# Side-chain requirements of an antibody Fv modelled against riboflavin kinase

A tyrosine on one helix of this Bacillaceae riboflavin kinase offers an antibody two things at once: a ring to pack against and a hydrogen-bonding partner. Aliphatic side chains surround it, with polar residues farther out. All structures and effects described here are computed, and none rests on a binding measurement.

Target sequence: MRENEYLNLPDLQFFLWCQKNYRINKGVFNTIDNWFYTNGVVSIIHRRIYILAFLEFVKREDADFKKRKYIRFGNGGLSKKLHQFMNEIMEQ

Starting Fv: VH: QVQLVQSGAEVKKPGSSVKVSCKASGGTGKFYIINWVRQAPGQGLEWMGGILHLFGIANYAQKFQGRVTITADKSTSTAYMELSSLRSEDTAVYYCARQDLPIRSSPEDKYVWGQGTTVTVSS VL: QSVLTQPPSASGTPGQRVTISCSGSSSDFATYSVNWYQQLPGTAPKLLIYDNNKRPSGVPDRFSGSKSGTSASLAISGLQSEDEADYYCAAFPDTTIAIVFGGGIKLTVL

Predicted starting complex, target first:
């Protein structure tokens, strides 16, 4: 029940949930959201699912995530990490 | 090609619960929704709920809220639907239906249905 | 949970073109993806059209889908006796994990 309520939240509240759970700031969140939109993920619910999957992907690859004040994307930055994520999804 | 194989037919008494399984095979994808849809005899298709398999995030139709629980076991690629407090009107065929989320999913894997599980509720 | 409206039945003669409609109740329908399913008695639904107008491999090109405004349509050209079945539209809302089904339409081939 409560696990799925955040997918239906208003935009600000969805961001705040992601910020709390993944330590992401608003500017980076908006960049990710726009990146998925411009890459063909135009459905709001699908884009939120992609955002969550991406943030979890970053979290799982970061052994030091629990020690971070903010989410980090590694060498090559956010753009490289987004492309790595999309390649992994496309390998399905 | 992805195939969904559901557990076998069940006969249940009113007031009991049923748990139907849905195992995916023939594919390697991890990014999908498993929906549960039922069809009572002579009736149309009715969505009950769905689960984002990778994260275990479920959403439910209001009609079934409180009676249905949908879960996922990622290690076995299996989703489950449990319906409690069964009544005779819950007699139906229950389908799982996979909705792939990757943009470039092949057409054959994007929307796949299981074979259905007949649940009969009778005293 | 919202529903899509379909007429309860339709009919046609062999060789003709039949159009089956599916109507959404709100302007939000414009952002939904629509699939069409064929169901023969005693079988699971079969996907005919996905994402408004795409046809899966193995489905004849005489089946086509379209969507405009609050309505979606399935067109069947060159109608054949084996097309006699129940047809369901299914919409996938843009804002939540859900499927909204139409009530189904029984197509009779005369």

Numbering is sequential along each chain. Binder residues are marked VH or VL, and unmarked residues belong to the target. The starting Fv is the first lead.

Round 1. With leucine in place of VH Arg104 and isoleucine in place of both VL Asp94 and VL Thr95, the predicted interface is far worse than that of the current lead. In the lead, VH Arg104 lies against Met90, while VL Asp94 in CDR-L3 hydrogen-bonds to Ser43 and the backbone of Ile44 and Ile45. Losing the aspartate's polar side chain may matter, but the variant cannot be placed reliably.

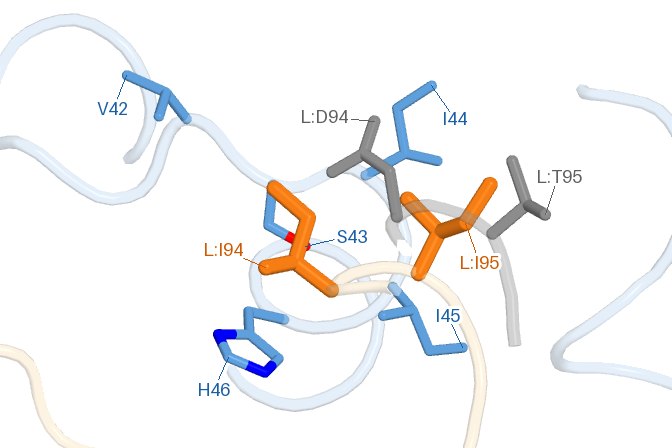
Isoleucines in place of VL Asp94 and Thr95, laid onto the earlier pose near Ser43 to His46, with old side chains gray, new ones orange and target residues blue. In every panel, a dashed line is a polar contact in that particular model; the discussion ignores those that don't recur across predictions.

Round 2. Engineered into the current lead, leucine in place of VH Phe31 and glycine in place of VH Pro102 tighten predicted binding. In CDR-H1, the leucine keeps the ring's contacts with Tyr50 and Ile89 but gives up Ile49 and Ala53. In CDR-H3, the glycine loses the proline's packing on Ile89, which VH Lys30 now reaches. Less bulk may let both loops settle around Ile89, although neither mutation is tested alone. Both are carried forward.

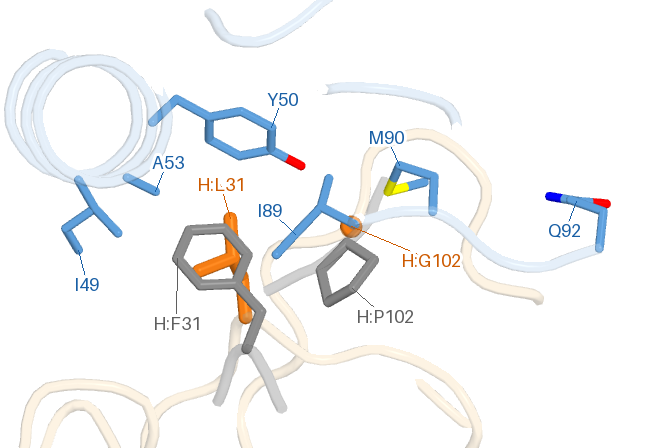
Leucine in place of VH Phe31 and glycine in place of VH Pro102, near Tyr50 and Ile89.

Round 3. Glutamate in place of VH Leu31, asparagine in place of VH Leu101 and tryptophan in place of VL Thr95 make a far poorer predicted binder. Between them, the two leucines cover His46, Ile49, Tyr50 and Ile89. No dependable pose emerges, but polar replacements would plausibly be costly to bury on this largely hydrophobic surface.

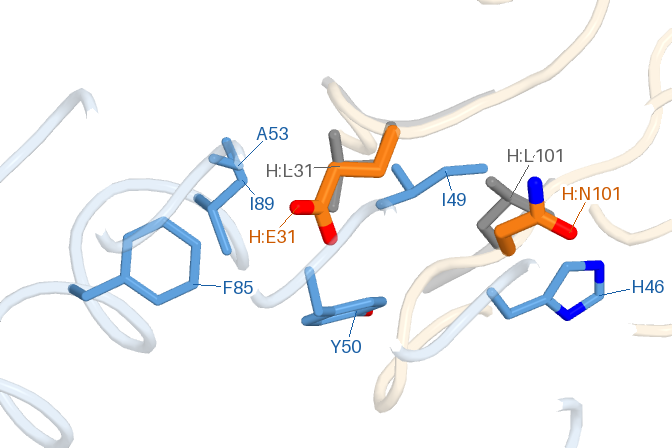
Glutamate at VH 31 and asparagine at VH 101, laid onto the earlier pose near His46, Ile49 and Tyr50.

Round 4. For valine in place of VH Leu31, phenylalanine in place of VH Leu54 and glutamate in place of VL Asp94, the prediction is far worse binding. The new contacts are uncertain. Valine may fall short of Tyr50 and Ile89, phenylalanine adds bulk where leucine only grazes Ile89, and glutamate may overshoot the aspartate's partners, Ser43 and Ile44.

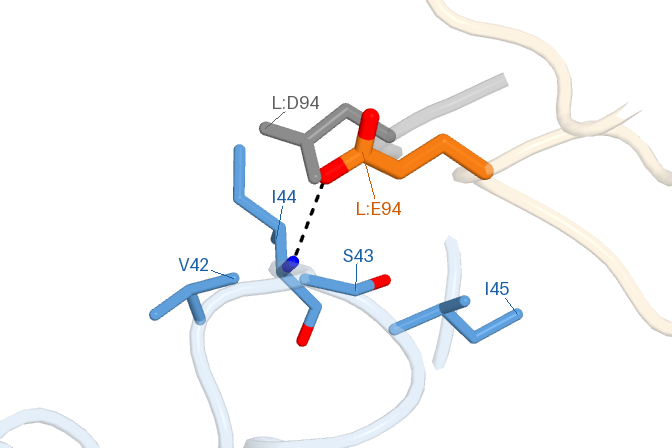
Glutamate in place of VL Asp94, beside Ser43, Ile44 and Ile45.

Round 5. The variant with aspartate in place of VH Gly56 and alanine in place of VH Ile103 is expected to bind far less tightly. The isoleucine packs against Met86, which alanine may not reach. The glycine has no lasting contact but could shape CDR-H2. Without a trustworthy pose, both explanations remain conjecture.

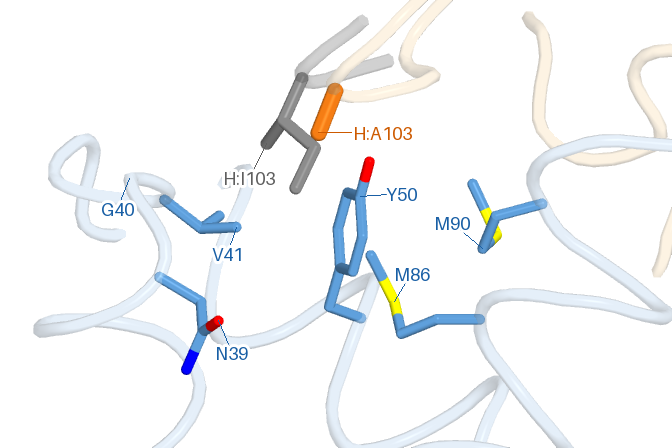
Alanine in place of VH Ile103, near Val41, Tyr50 and Met86.

Round 6. Introduced together, tryptophan in place of both VH Leu31 and VH Gly102 and alanine in place of VL Asp94 are a large setback for predicted binding. The model settles on no clear arrangement. Two indole rings could crowd the space around Tyr50, while alanine cannot supply the aspartate's side-chain hydrogen bonds.

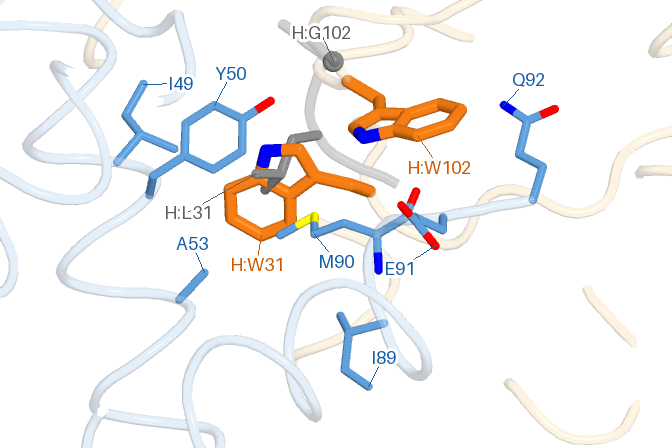
Tryptophans at VH 31 and VH 102, near Tyr50, Ile89 and Met90.

Round 7. With leucine in place of VH Phe55, the predicted interface is better than that of the current lead. This CDR-H2 residue still packs against target Leu52 and Ala53 and adds Glu56. Elsewhere, VH Lys30 gains a salt bridge to Glu88 and a backbone hydrogen bond to Ile89, and VL Ile97 meets Ile49, although VL Asp94 loses its packing on Ser43. The smaller side chain seems to let the Fv seat more favorably, and it is kept.

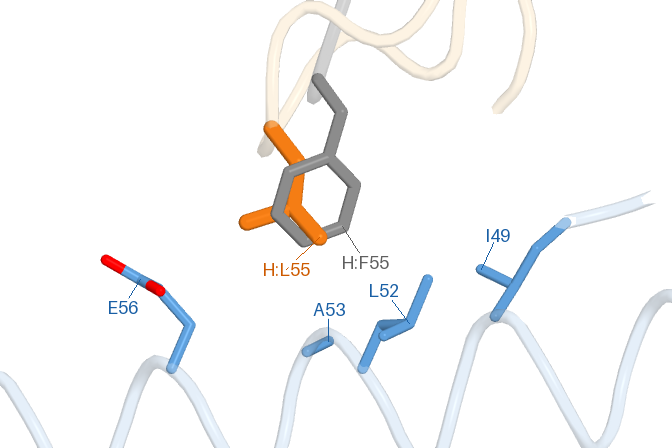
Leucine in place of VH Phe55, beside target Leu52, Ala53 and Glu56.

Round 8. Built into the current lead, tyrosine in place of VH Thr28, isoleucine in place of VL Thr95 and glutamine in place of VL Thr96 greatly loosen modelled binding. The tyrosine trades a backbone hydrogen bond with Gln92 for packing, and the glutamine loses the threonine's bond to Asn8. The Glu88 salt bridge also disappears. New packing, including the isoleucine's on His46, apparently cannot repay these polar losses.

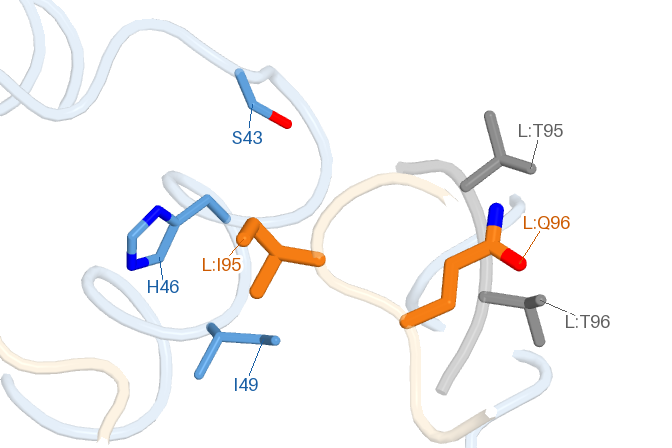
Isoleucine at VL 95 and glutamine at VL 96 near Ser43 and His46, with the old binder laid onto the new pose.

Round 9. Lysine in place of VH Gly29, arginine in place of VH Ile103 and valine in place of VH Ser105 give a poorer predicted binder. The lysine reaches Gln92, the arginine leaves Met90 for Asn39 and Val41, and the valine finds no steady partner. VH Lys30 loses its bonds to Glu88 and Ile89, and VH Leu55 leaves Ala53, which may outweigh the gains.

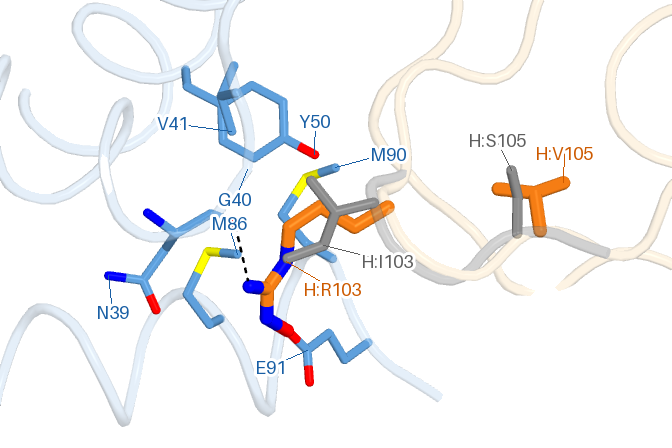
Arginine at VH 103 and valine at VH 105, near Asn39, Val41 and Met86.

Round 10. For isoleucine in place of VH Lys30, methionine in place of VH Ile57 and proline in place of VL Ile97, the computed result is far worse binding. The new isoleucine still touches Ile89 but cannot pair with Glu88. The methionine leaves Asn4 and Tyr6 for target Leu52, the proline shifts from Ile49 to Ile45, and VL Thr96 releases Asn8. Any of these changes could contribute.

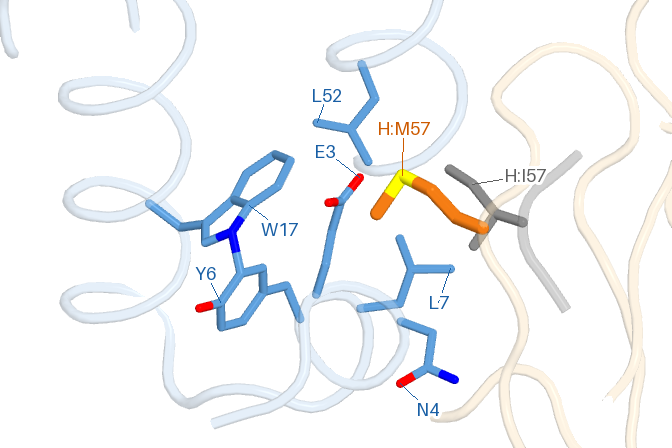
Methionine in place of VH Ile57, near target Asn4, Tyr6 and Leu52.

Round 11. The variant with asparagine in place of VH Ala58, methionine in place of VH Gly102 and lysine in place of VL Thr95 is expected to bind about as well as the current lead. The asparagine hydrogen-bonds to Asn4, the methionine covers Ile89 and Met90, and the lysine stays peripheral. Perhaps offsetting this, VH Arg104 leaves Met90 and VL Ile97 leaves Ile49. The lead is unchanged.

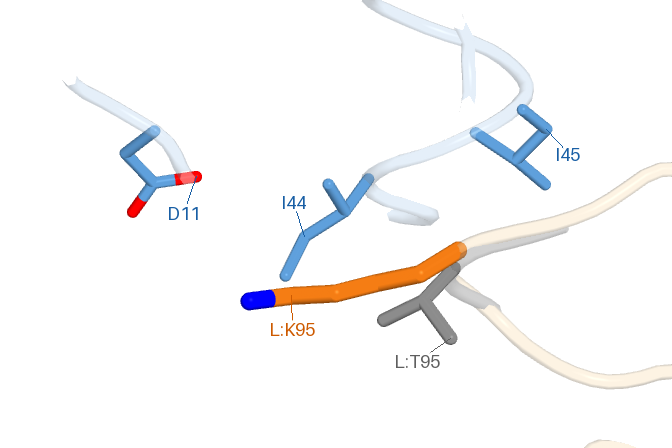
Lysine in place of VL Thr95, near Asp11, Ile44 and Ile45.

Round 12. Introduced alone, arginine in place of VH Ile103 is a setback for predicted binding. The isoleucine rests on Met86 and Met90, whereas the arginine leaves both to lie against Asn39 and bond to its backbone. In this background, that polar contact seems a poor exchange for hydrophobic packing.

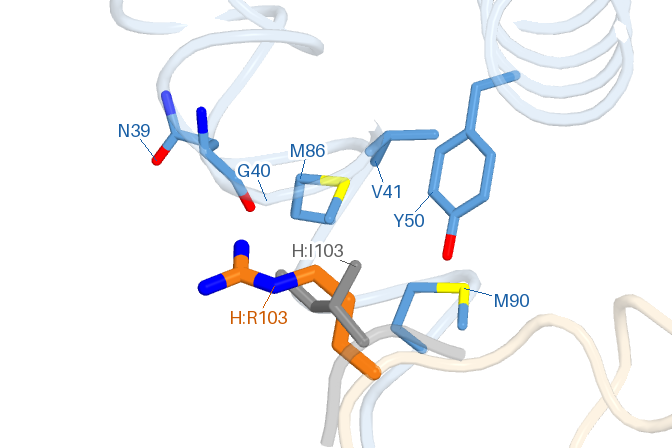
Arginine in place of VH Ile103, with Asn39, Met86 and Met90.

Round 13. With serine in place of VH Gly29, valine in place of VH Leu52 and arginine in place of VH Ile103, the predicted interface is far better than that of the current lead. The arginine bonds to both the backbone and side chain of Asn39, packs on Val41 and retains Met86, though not Met90. Like their predecessors, the serine only brushes the target and the valine contacts Ile49. Since arginine alone is unfavorable, one or both companions must matter, perhaps by adjusting how the loops sit, but their own contacts do not show how. All three are carried forward.

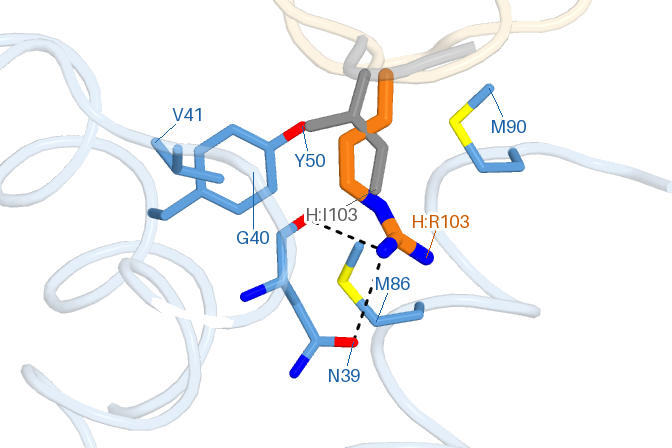
Arginine in place of VH Ile103, with Asn39, Val41 and Met86.

Round 14. Engineered into the current lead, phenylalanine in place of VH Leu31, leucine in place of VH Ile33 and methionine in place of VH Asn59 weaken predicted binding. The ring gains Ala53 and Met90 but leaves Ile89, the leucine remains marginal, and the methionine reaches Leu7. VH Lys30 loses its salt bridge and its packing on Ile89, possibly displaced by the neighboring ring, and the Asn8 hydrogen bond also goes.

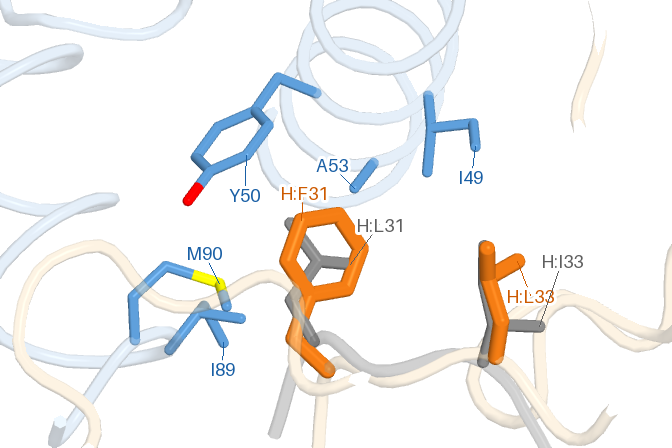
Phenylalanine at VH 31 and leucine at VH 33, near Ile49, Tyr50 and Ala53.

Round 15. Threonine in place of VL Asp94 yields a binder predicted to be on par with the current lead. Both residues pack against Ser43 and pair through their backbones with Ile44 and Ile45, so the negative charge appears dispensable in this background. The lead keeps aspartate.

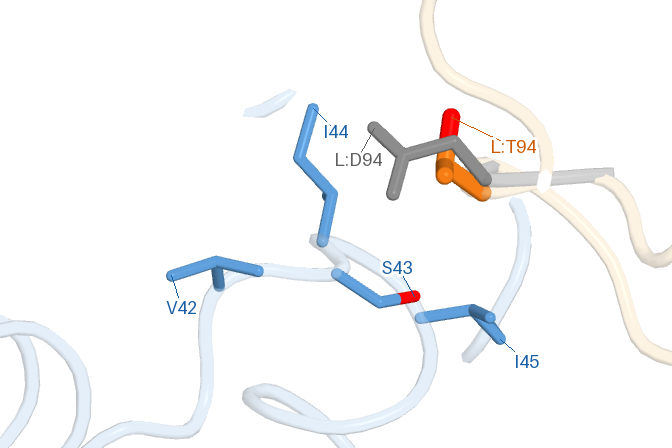
Threonine in place of VL Asp94, beside Ser43, Ile44 and Ile45.

Round 16. For serine in place of both VH Gly27 and VH Thr28 and lysine in place of VH Arg103, the prediction is essentially unchanged binding. VH Ser28 gives up the threonine's hold on Glu91 and Gln92, and the lysine bonds to the backbone of Gly40 instead of Asn39. Either long cation may suit this target loop, although the contacts do not explain why the losses cost so little. The lead stands.

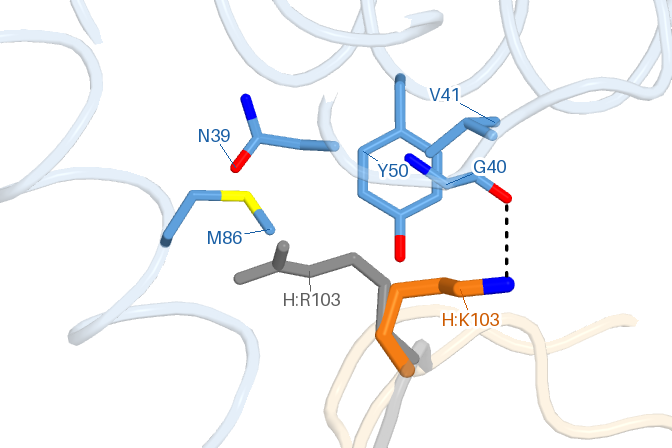
Lysine in place of VH Arg103, near Asn39, Gly40 and Val41.

Round 17. The variant with arginine in place of VH Lys30, isoleucine in place of VH Val52 and asparagine in place of VL Thr95 is expected to bind less tightly. Despite its charge, the arginine loses the Glu88 salt bridge, along with packing on Glu91. The isoleucine retains Ile49 and the asparagine stays peripheral, while VH Ile57 leaves Leu7. The lost bridge is a plausible cause, though it is not isolated.

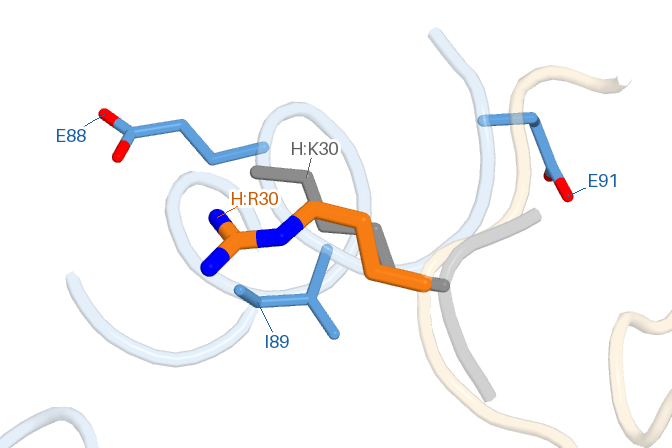
Arginine in place of VH Lys30, with Glu88, Ile89 and Glu91.

The best design overall is that of round 13, which has a confidently modelled interface and is predicted to bind far better than the start. It carries serine at 29, leucine at 31, valine at 52, leucine at 55, glycine at 102 and arginine at 103, all in VH.

Final Fv: VH: QVQLVQSGAEVKKPGSSVKVSCKASGGTSKLYIINWVRQAPGQGLEWMGGIVHLLGIANYAQKFQGRVTITADKSTSTAYMELSSLRSEDTAVYYCARQDLGRRSSPEDKYVWGQGTTVTVSS VL: QSVLTQPPSASGTPGQRVTISCSGSSSDFATYSVNWYQQLPGTAPKLLIYDNNKRPSGVPDRFSGSKSGTSASLAISGLQSEDEADYYCAAFPDTTIAIVFGGGIKLTVL

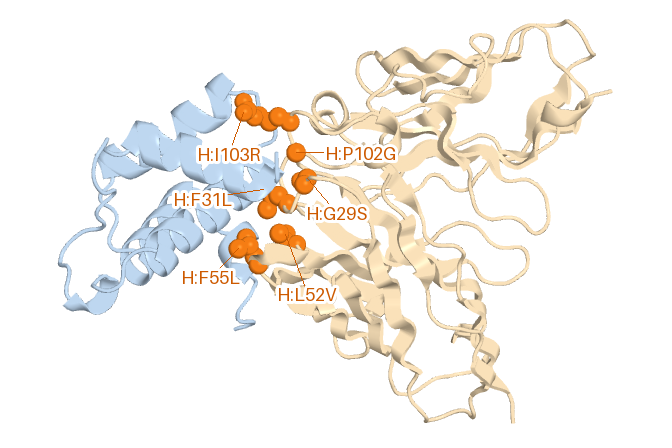
The final complex, with the target pale blue, the binder pale orange and side chains that differ from the start as orange spheres.

The predictions favor moderately sized aliphatic side chains over the hydrophobic center of the site. VH Leu31, VH Val52, VH Leu101 and VL Ile97 converge on Ile49, the two leucines also engage Tyr50, and VH Leu55 covers target Leu52 and Ala53. The preference for leucine over phenylalanine is isolated at VH 55 and only suggested at VH 31.

At the rim, they favor lysine at VH 30 for Glu88, isoleucine at VH 57 near Tyr6, threonine at VL 96 for Asn8, and aspartate or threonine at VL 94, whose backbone pairs with Ile44 and Ile45. Arginine or lysine at VH 103 can engage Asn39 or Gly40, but fares well only alongside VH Ser29 and VH Val52. Although the evidence comes mostly from combined mutations, the predictions argue against polar or bulky aromatic residues over the center, and against extra packing gained at the expense of the Glu88 and Asn8 contacts.